# A minibinder against a Salinicoccus cell-wall binding lipoprotein

The starting design is a 65-residue minibinder whose two helices, joined by a loop, lie against a largely helical surface of a cell-wall binding lipoprotein from Salinicoccus. All structures and outcomes here are computed, not measured.

Target sequence: MKRLLYIPLTALLLGACGNPTIEQELEQAKERNEELKGILQTEEVNFQKNTQRLDALKEDISKMKSVIGNPDIDNYVDIVTDYAGGMERSLTDMDGLLSNHDDGEELSGMESDFEEISSELFETMEAYDENSAGIELDEYLERQHNAIQLANGEIRAALDTIANGIEASDSALYEQGIEQLRSAHEYY

Starting design: EPKEEARLLFYEFLILFDEFMKSFFSNMGDGSEDSKEDFEEFFEELKELKKKYREAYDKEKEEEE

Folding the sequences together gives this model.
Amino acid sequence: MKRLLYIPLTALLLGACGNPTIEQELEQAKERNEELKGILQTEEVNFQKNTQRLDALKEDISKMKSVIGNPDIDNYVDIVTDYAGGMERSLTDMDGLLSNHDDGEELSGMESDFEEISSELFETMEAYDENSAGIELDEYLERQHNAIQLANGEIRAALDTIANGIEASDSALYEQGIEQLRSAHEYY
Amino acid sequence: EPKEEARLLFYEFLILFDEFMKSFFSNMGDGSEDSKEDFEEFFEELKELKKKYREAYDKEKEEEE
Repeated sequence: MKRLLYIPLTALLLGACGNPTIEQELEQAKERNEELKGILQTEEVNFQKNTQRLDALKEDISKMKSVIGNPDIDNYVDIVTDYAGGMERSLTDMDGLLSNHDDGEELSGMESDFEEISSELFETMEAYDENSAGIELDEYLERQHNAIQLANGEIRAALDTIANGIEASDSALYEQGIEQLRSAHEYY
Repeated sequence: EPKEEARLLFYEFLILFDEFMKSFFSNMGDGSEDSKEDFEEFFEELKELKKKYREAYDKEKEEEE
């Protein structure tokens, strides 16, 4: 019957072709295994980083235990908030003013506005110095305080550089002062 | 021993303050309208975190007494 002729020929063809599907499955499994191995290595690195960050955070919290009961340290939160509020308002106005003169053109037209905003920034920085004077800070908060003082020094110097550029109509000095002002971020 | 909540909120407040100031100066002269709104919102977040810290601190102080 036809079936006996087909069975030998069909079985031979299937057997002789081997298993191309099986070879494809093996290659796909190898690729998945390599991908999973890469993911696992990445997750191990991330776990180590997070563990180190957690340990550092626990140590910082331990060093702060005596801070949370100290009226001087508690008052420091108010001082920092007042500083941030004064800086937010004046720096927003400064950002707008400087962006309107980004080419250093018409510098004489901005002098009055710049001096007004600059005066507000000086007042905010002087208030920080005055209010923080005589507060006893622990080692952690002393670093924060020193950072703010260094940033304020850089901000004052940058404002002076910008003012000199405006007065002289010197666009290169003006832009140098702006870059100096941006560099204050490095101290915070 | 003080409550860990007030201590954590104080630490978070100082971190947020640093990020707030860094972001302001890094973007100085950018002048986008979105920047103004973003910094106002950022400062409101700082004030809200201070408020949560103060509430936790006051609660701990009352329990101590």

Binder helix 1 supplies most of the hydrophobic contact, including phenylalanines F10, F17 and F25. The loop sets M28 against target M94, L98 and L181, while helix 2 pairs basic side chains with target D74 and D78.

Each step mutates the baseline, the best design so far. Mutations always refer to the binder.

## Step 1

Q: What happens with F17Y and F25L in helix 1?

A: The pair is expected to reduce affinity and is dropped. F17 lies among target V80, Y83, A84, Q144, I148 and Y188, whereas tyrosine keeps only A84. Leucine at 25 loses target M87, I155, L181 and R182, and the binder shifts. The added hydroxyl may fit poorly, or leucine may underfill its pocket.

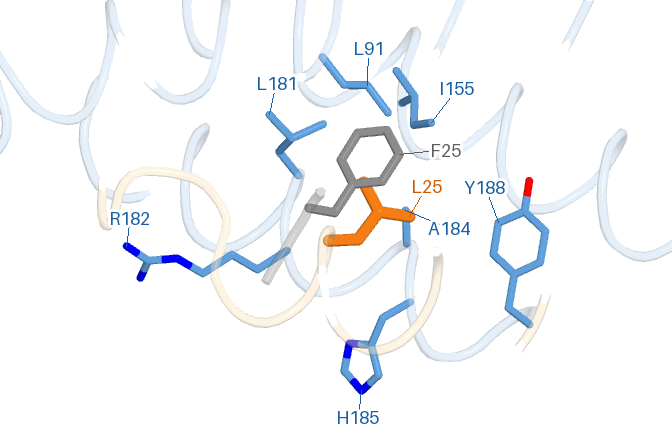
F25L, with the old side chain gray, the new one orange, and target residues including L91, I155 and Y188 blue. Dashes in these pictures mark polar contacts in a single prediction; the text goes by what most predictions agree on, which may be fewer bonds.

## Step 2

Q: How do F10Y in helix 1 and L46A in helix 2 fare?

A: They are predicted to destabilize the complex greatly, so the baseline stands. Tyrosine keeps target I73 and L141 but loses V67 and V77, perhaps because a hydroxyl suits this nonpolar patch poorly. L46 only grazes target A84, though shortening it could loosen the binder's own core.

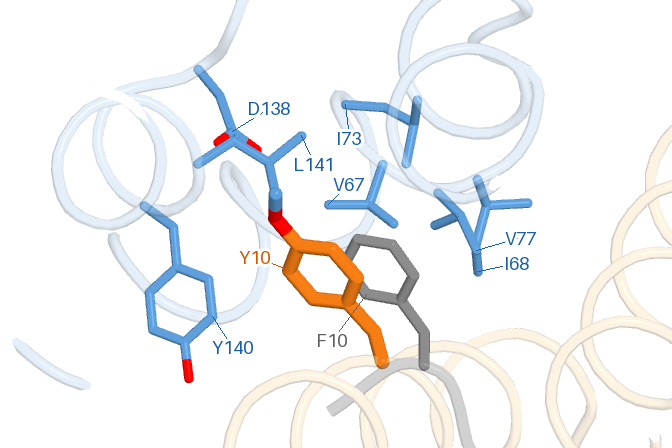
F10Y beside target V67, I73, V77 and L141.

## Step 3

Q: What follows from D18N in helix 1 and Y57R in helix 2?

A: The pair is expected to enhance affinity and becomes the baseline. Asparagine preserves the hydrogen bond to target Q144 and the contact with Y188. Arginine gives up tyrosine's contact with target I68 but forms a salt bridge to D74, while binder R54 switches to that aspartate's backbone. Added positive charge plausibly suits this acidic patch, though neither mutation is tested alone.

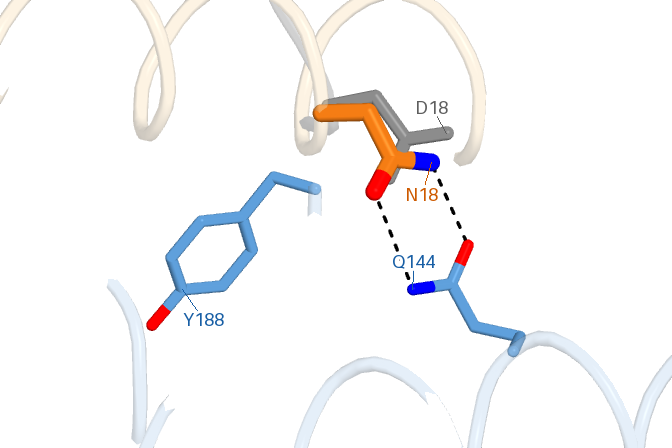
D18N beside target Q144 and Y188.

## Step 4

Q: What do F17G in helix 1 and M28L in the loop do?

A: This variant is less likely to bind, by the model, and is discarded. Glycine vacates the pocket around target V80, Y83 and I148, and it generally weakens helices. Leucine, shorter and branched, loses methionine's contacts with target L91 and M94. Either loss could matter.

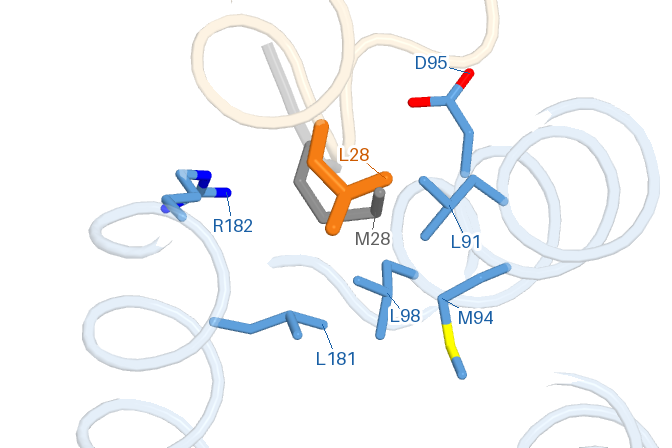
M28L among target L91, M94, L98 and L181.

## Step 5

Q: How does the design respond to K22N in helix 1 and E40R in helix 2?

A: Predicted affinity is about the same, and the baseline stays. Position 22 trades its hydrogen bond to the backbone of target Y188 for one to that of H185. Arginine removes a negative charge near target E88 but scarcely reaches that residue, gaining no salt bridge.

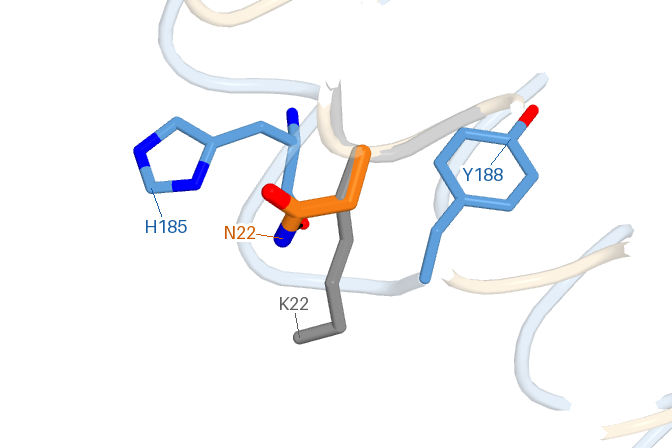
K22N beside target H185 and Y188.

## Step 6

Q: What comes of Y11F in helix 1 with R54K in helix 2?

A: The complex is predicted to be about as stable, so neither is kept. Phenylalanine loses the hydrogen bond to target Y140 but still lies against L57, I61, M64 and Y140, suggesting the ring matters more than the hydroxyl. Lysine retains the salt bridge to target D78.

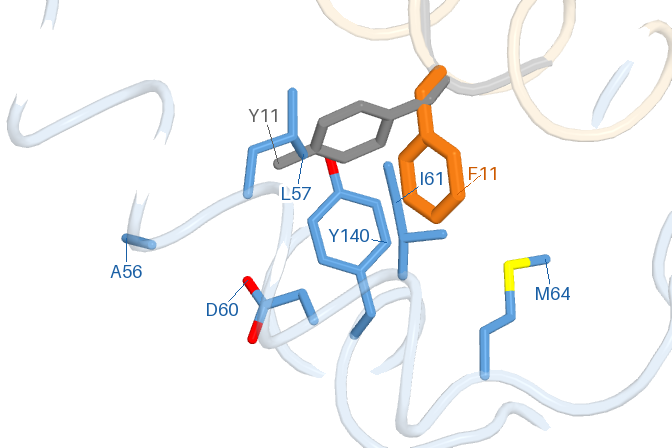
Y11F among target L57, I61, M64 and Y140.

## Step 7

Q: What if R54K comes with S26T, late in helix 1?

A: Expected affinity hardly moves, and the baseline remains. Serine and threonine both just brush target R182 and H185. Lysine again keeps the bridge to target D78 and loses the hydrogen bond to the D74 backbone, which appears dispensable.

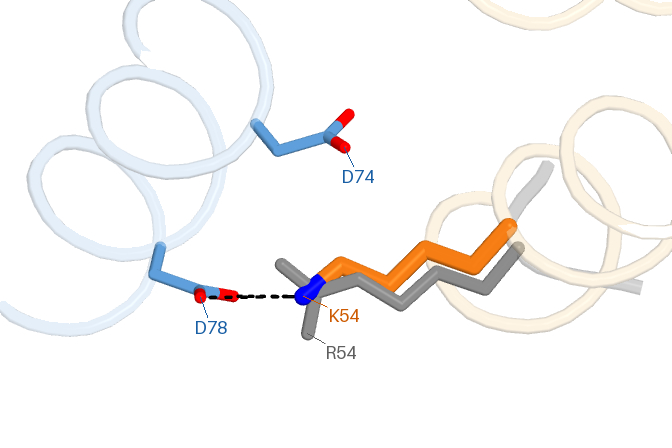
R54K beside target D74 and D78.

## Step 8

Q: How do L14M and the reversal N18D, both in helix 1, compare with the baseline?

A: The variant is about as likely to bind, by the model, and is not adopted. Methionine rests against target Y140 and Q144, which leucine only skims. Aspartate bonds to target Q144 as asparagine does. This hints that Y57R mattered more in step 3, unless L14M masks a cost here.

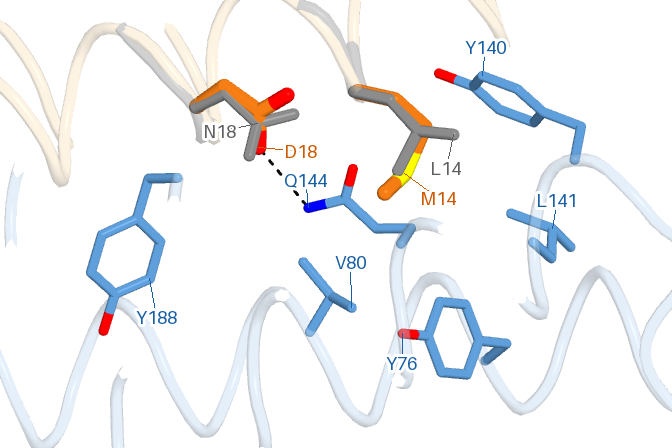
L14M and N18D near target Y140, Q144 and Y188.

## Step 9

Q: What is the effect of F24T in helix 1 and E60F in helix 2?

A: Predicted stability changes little, and the baseline holds. Threonine keeps target L91 but loses E88 and T92, while phenylalanine at 60 makes less contact with target I68 than glutamate does. Binder F39 and R57 pick up target T92 and I68 respectively, which may compensate.

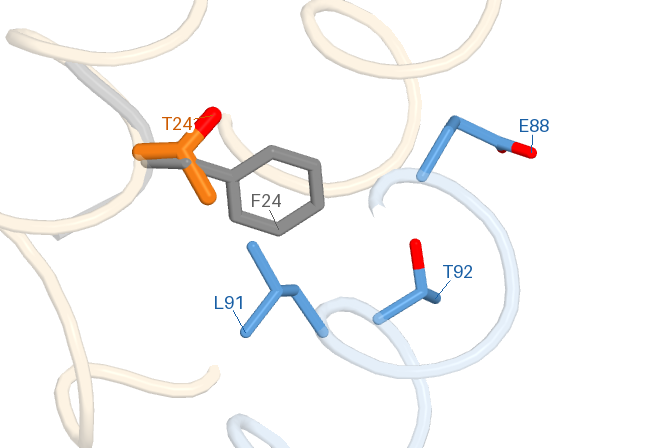
F24T beside target E88, L91 and T92.

## Step 10

Q: Where do R7M in helix 1 and E60R in helix 2 lead?

A: They are expected to reduce affinity sharply and are dropped. R7 touches target I61 and hydrogen-bonds to its backbone. Methionine's side chain cannot donate that bond and meets target I68 instead, which position 60 now hardly reaches. Binder D30 and G31 also lose backbone hydrogen bonds to target D95, so no single cause stands out.

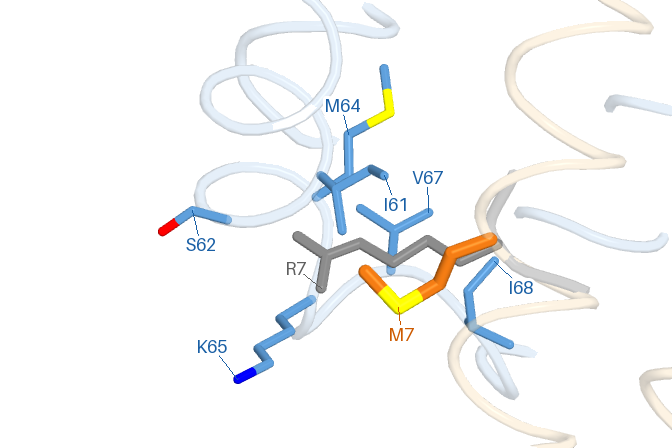
R7M near target I61, M64 and I68.

## Step 11

Q: What about F25E in helix 1 and G29Q in the loop?

A: The design is far less likely to bind, by the model, and is set aside. Glutamate gains hydrogen bonds to target H185 and Y188 but loses contacts including M87, I155 and L181. Burying a charge there probably costs more than those bonds repay. Glutamine adds contact with target I178 and R182, though replacing glycine may strain the loop.

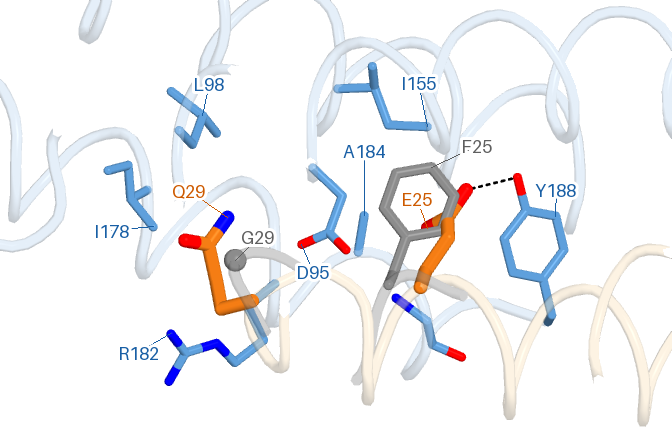
F25E and G29Q with target D95, I155, I178, H185 and Y188.

## Step 12

Q: How does Y11F fare alongside M21F, also in helix 1?

A: Together they are predicted to stabilize the complex, and both enter the baseline. Phenylalanine at 21 keeps methionine's contacts with target Y83, M87 and Y188 and adds A84 and L91. Position 11 keeps its packing but loses the hydrogen bond to target Y140. Since Y11F appeared neutral in step 6, fuller packing at 21 is the likelier explanation.

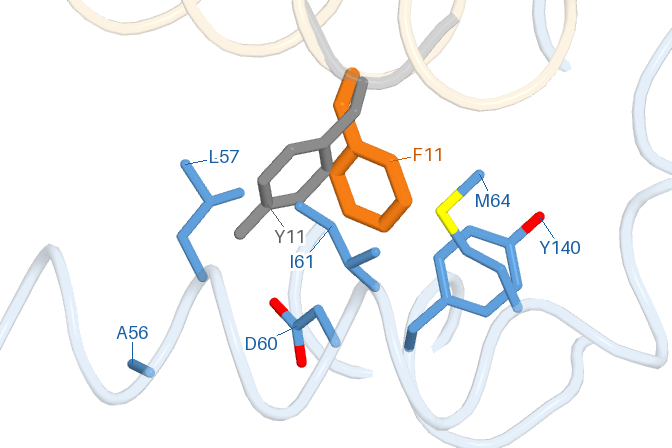
Y11F among target L57, D60, I61, M64 and Y140.

## Step 13

Q: What happens with F25H and S26A, late in helix 1?

A: Affinity is expected to stay level, and neither is carried forward. Histidine loses target L91 but retains I155, A184, H185 and Y188, and hydrogen-bonds to the L181 backbone. Unlike leucine or glutamate, it offers a flat ring, which may explain the tolerance. Alanine touches target H185 as serine does.

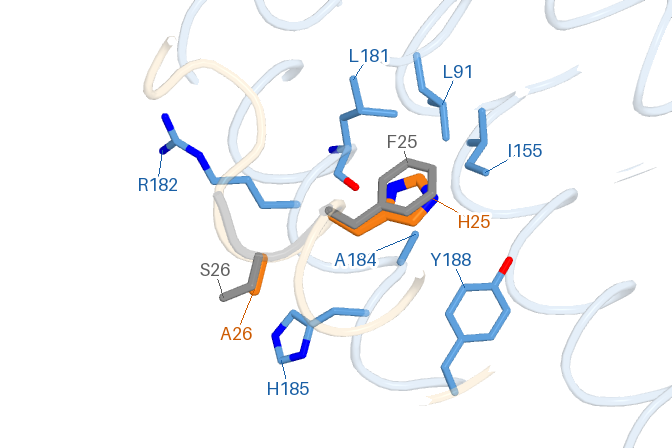
F25H and S26A near target I155, L181, H185 and Y188.

## Step 14

Q: What results from M28Y in the loop and E60D in helix 2?

A: The pair is predicted to destabilize the complex and is rejected. Tyrosine hydrogen-bonds to the backbones of target L91 and D95 but loses L98. Binder F21 and F24 lose nearby contacts, possibly through crowding. The shorter aspartate at 60 also lets go of target I68.

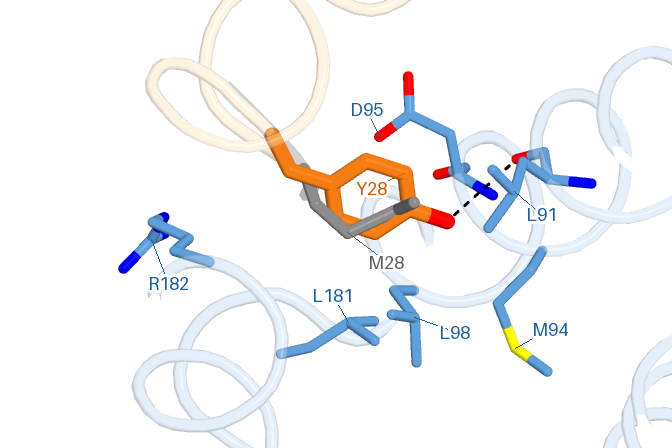
M28Y among target L91, M94, D95 and L98.

## Step 15

Q: How do the loop mutations M28W and G31Y perform?

A: Binding is less likely, by the model, so the baseline is retained. Tryptophan adds packing against target L91 and R182, and tyrosine settles on D95 and S99, which glycine only grazes. However, binder F21 loses target Y83, and binder F24 loses target T92 and D95. A bulkier loop may disturb how helix 1 sits.

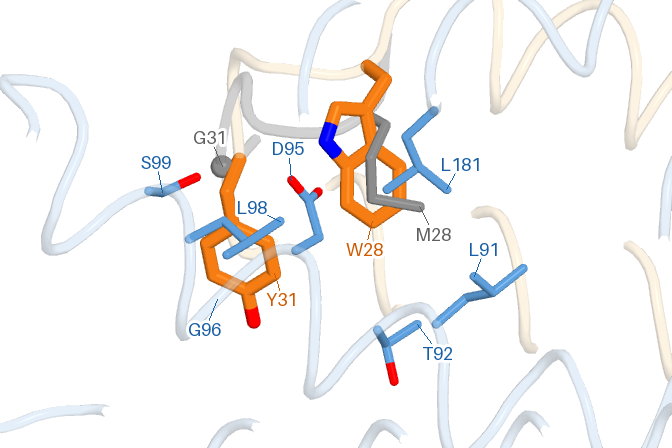
M28W and G31Y near target L91, D95, L98 and S99.

## Step 16

Q: What does K3R, early in helix 1, do together with R54K?

A: Predicted affinity is essentially unchanged, and neither is kept. K3 hardly reaches target I68, and arginine finds no lasting partner. Lysine at 54 once more preserves the salt bridge to target D78.

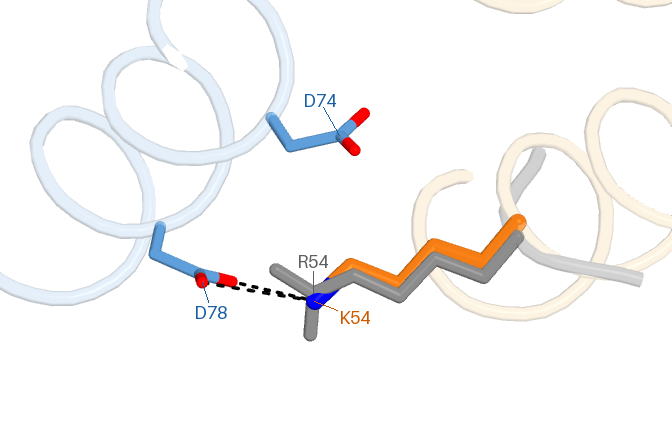
R54K with target D74 and D78.

## What this target wants

The best design is the one from step 12, carrying Y11F, D18N, M21F and Y57R. These mutations together are expected to enhance affinity over the start, and the interface is predicted with confidence.

Final design: EPKEEARLLFFEFLILFNEFFKSFFSNMGDGSEDSKEDFEEFFEELKELKKKYREARDKEKEEEE

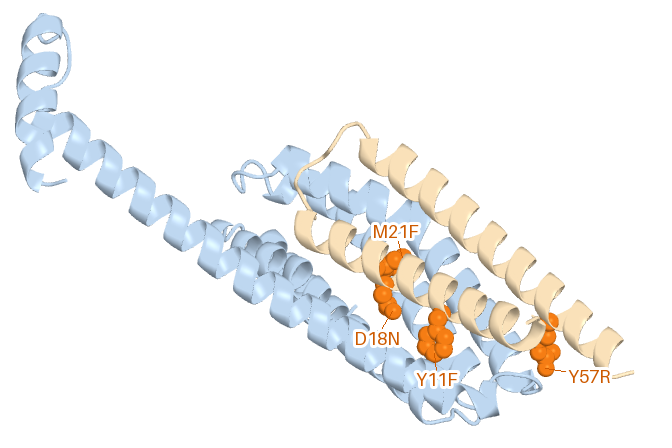
The final complex, with the target pale blue, the binder pale orange, and side chains that differ from the start as orange spheres.

The predictions favor an aromatic face on binder helix 1: F10 against target I73 and L141, F11 against target L57 and M64, and F17, F21 and F25 around target Y83, L91 and Y188. Histidine appears tolerated at binder position 25, and position 24 seems not to need a ring. Binder position 18 can reach target Q144 with either asparagine or aspartate.

In the loop, the predictions favor flexible methionine at 28. On helix 2, they favor positive side chains at 50, 54 and 57 facing target D74 and D78, with lysine or arginine serving at 54.

Because mutations come in pairs, the warnings are tentative. The predictions disfavor designs with tyrosine at binder position 10 or 17, glycine at 17, leucine or glutamate at 25, leucine or large rings at 28, or methionine in place of R7.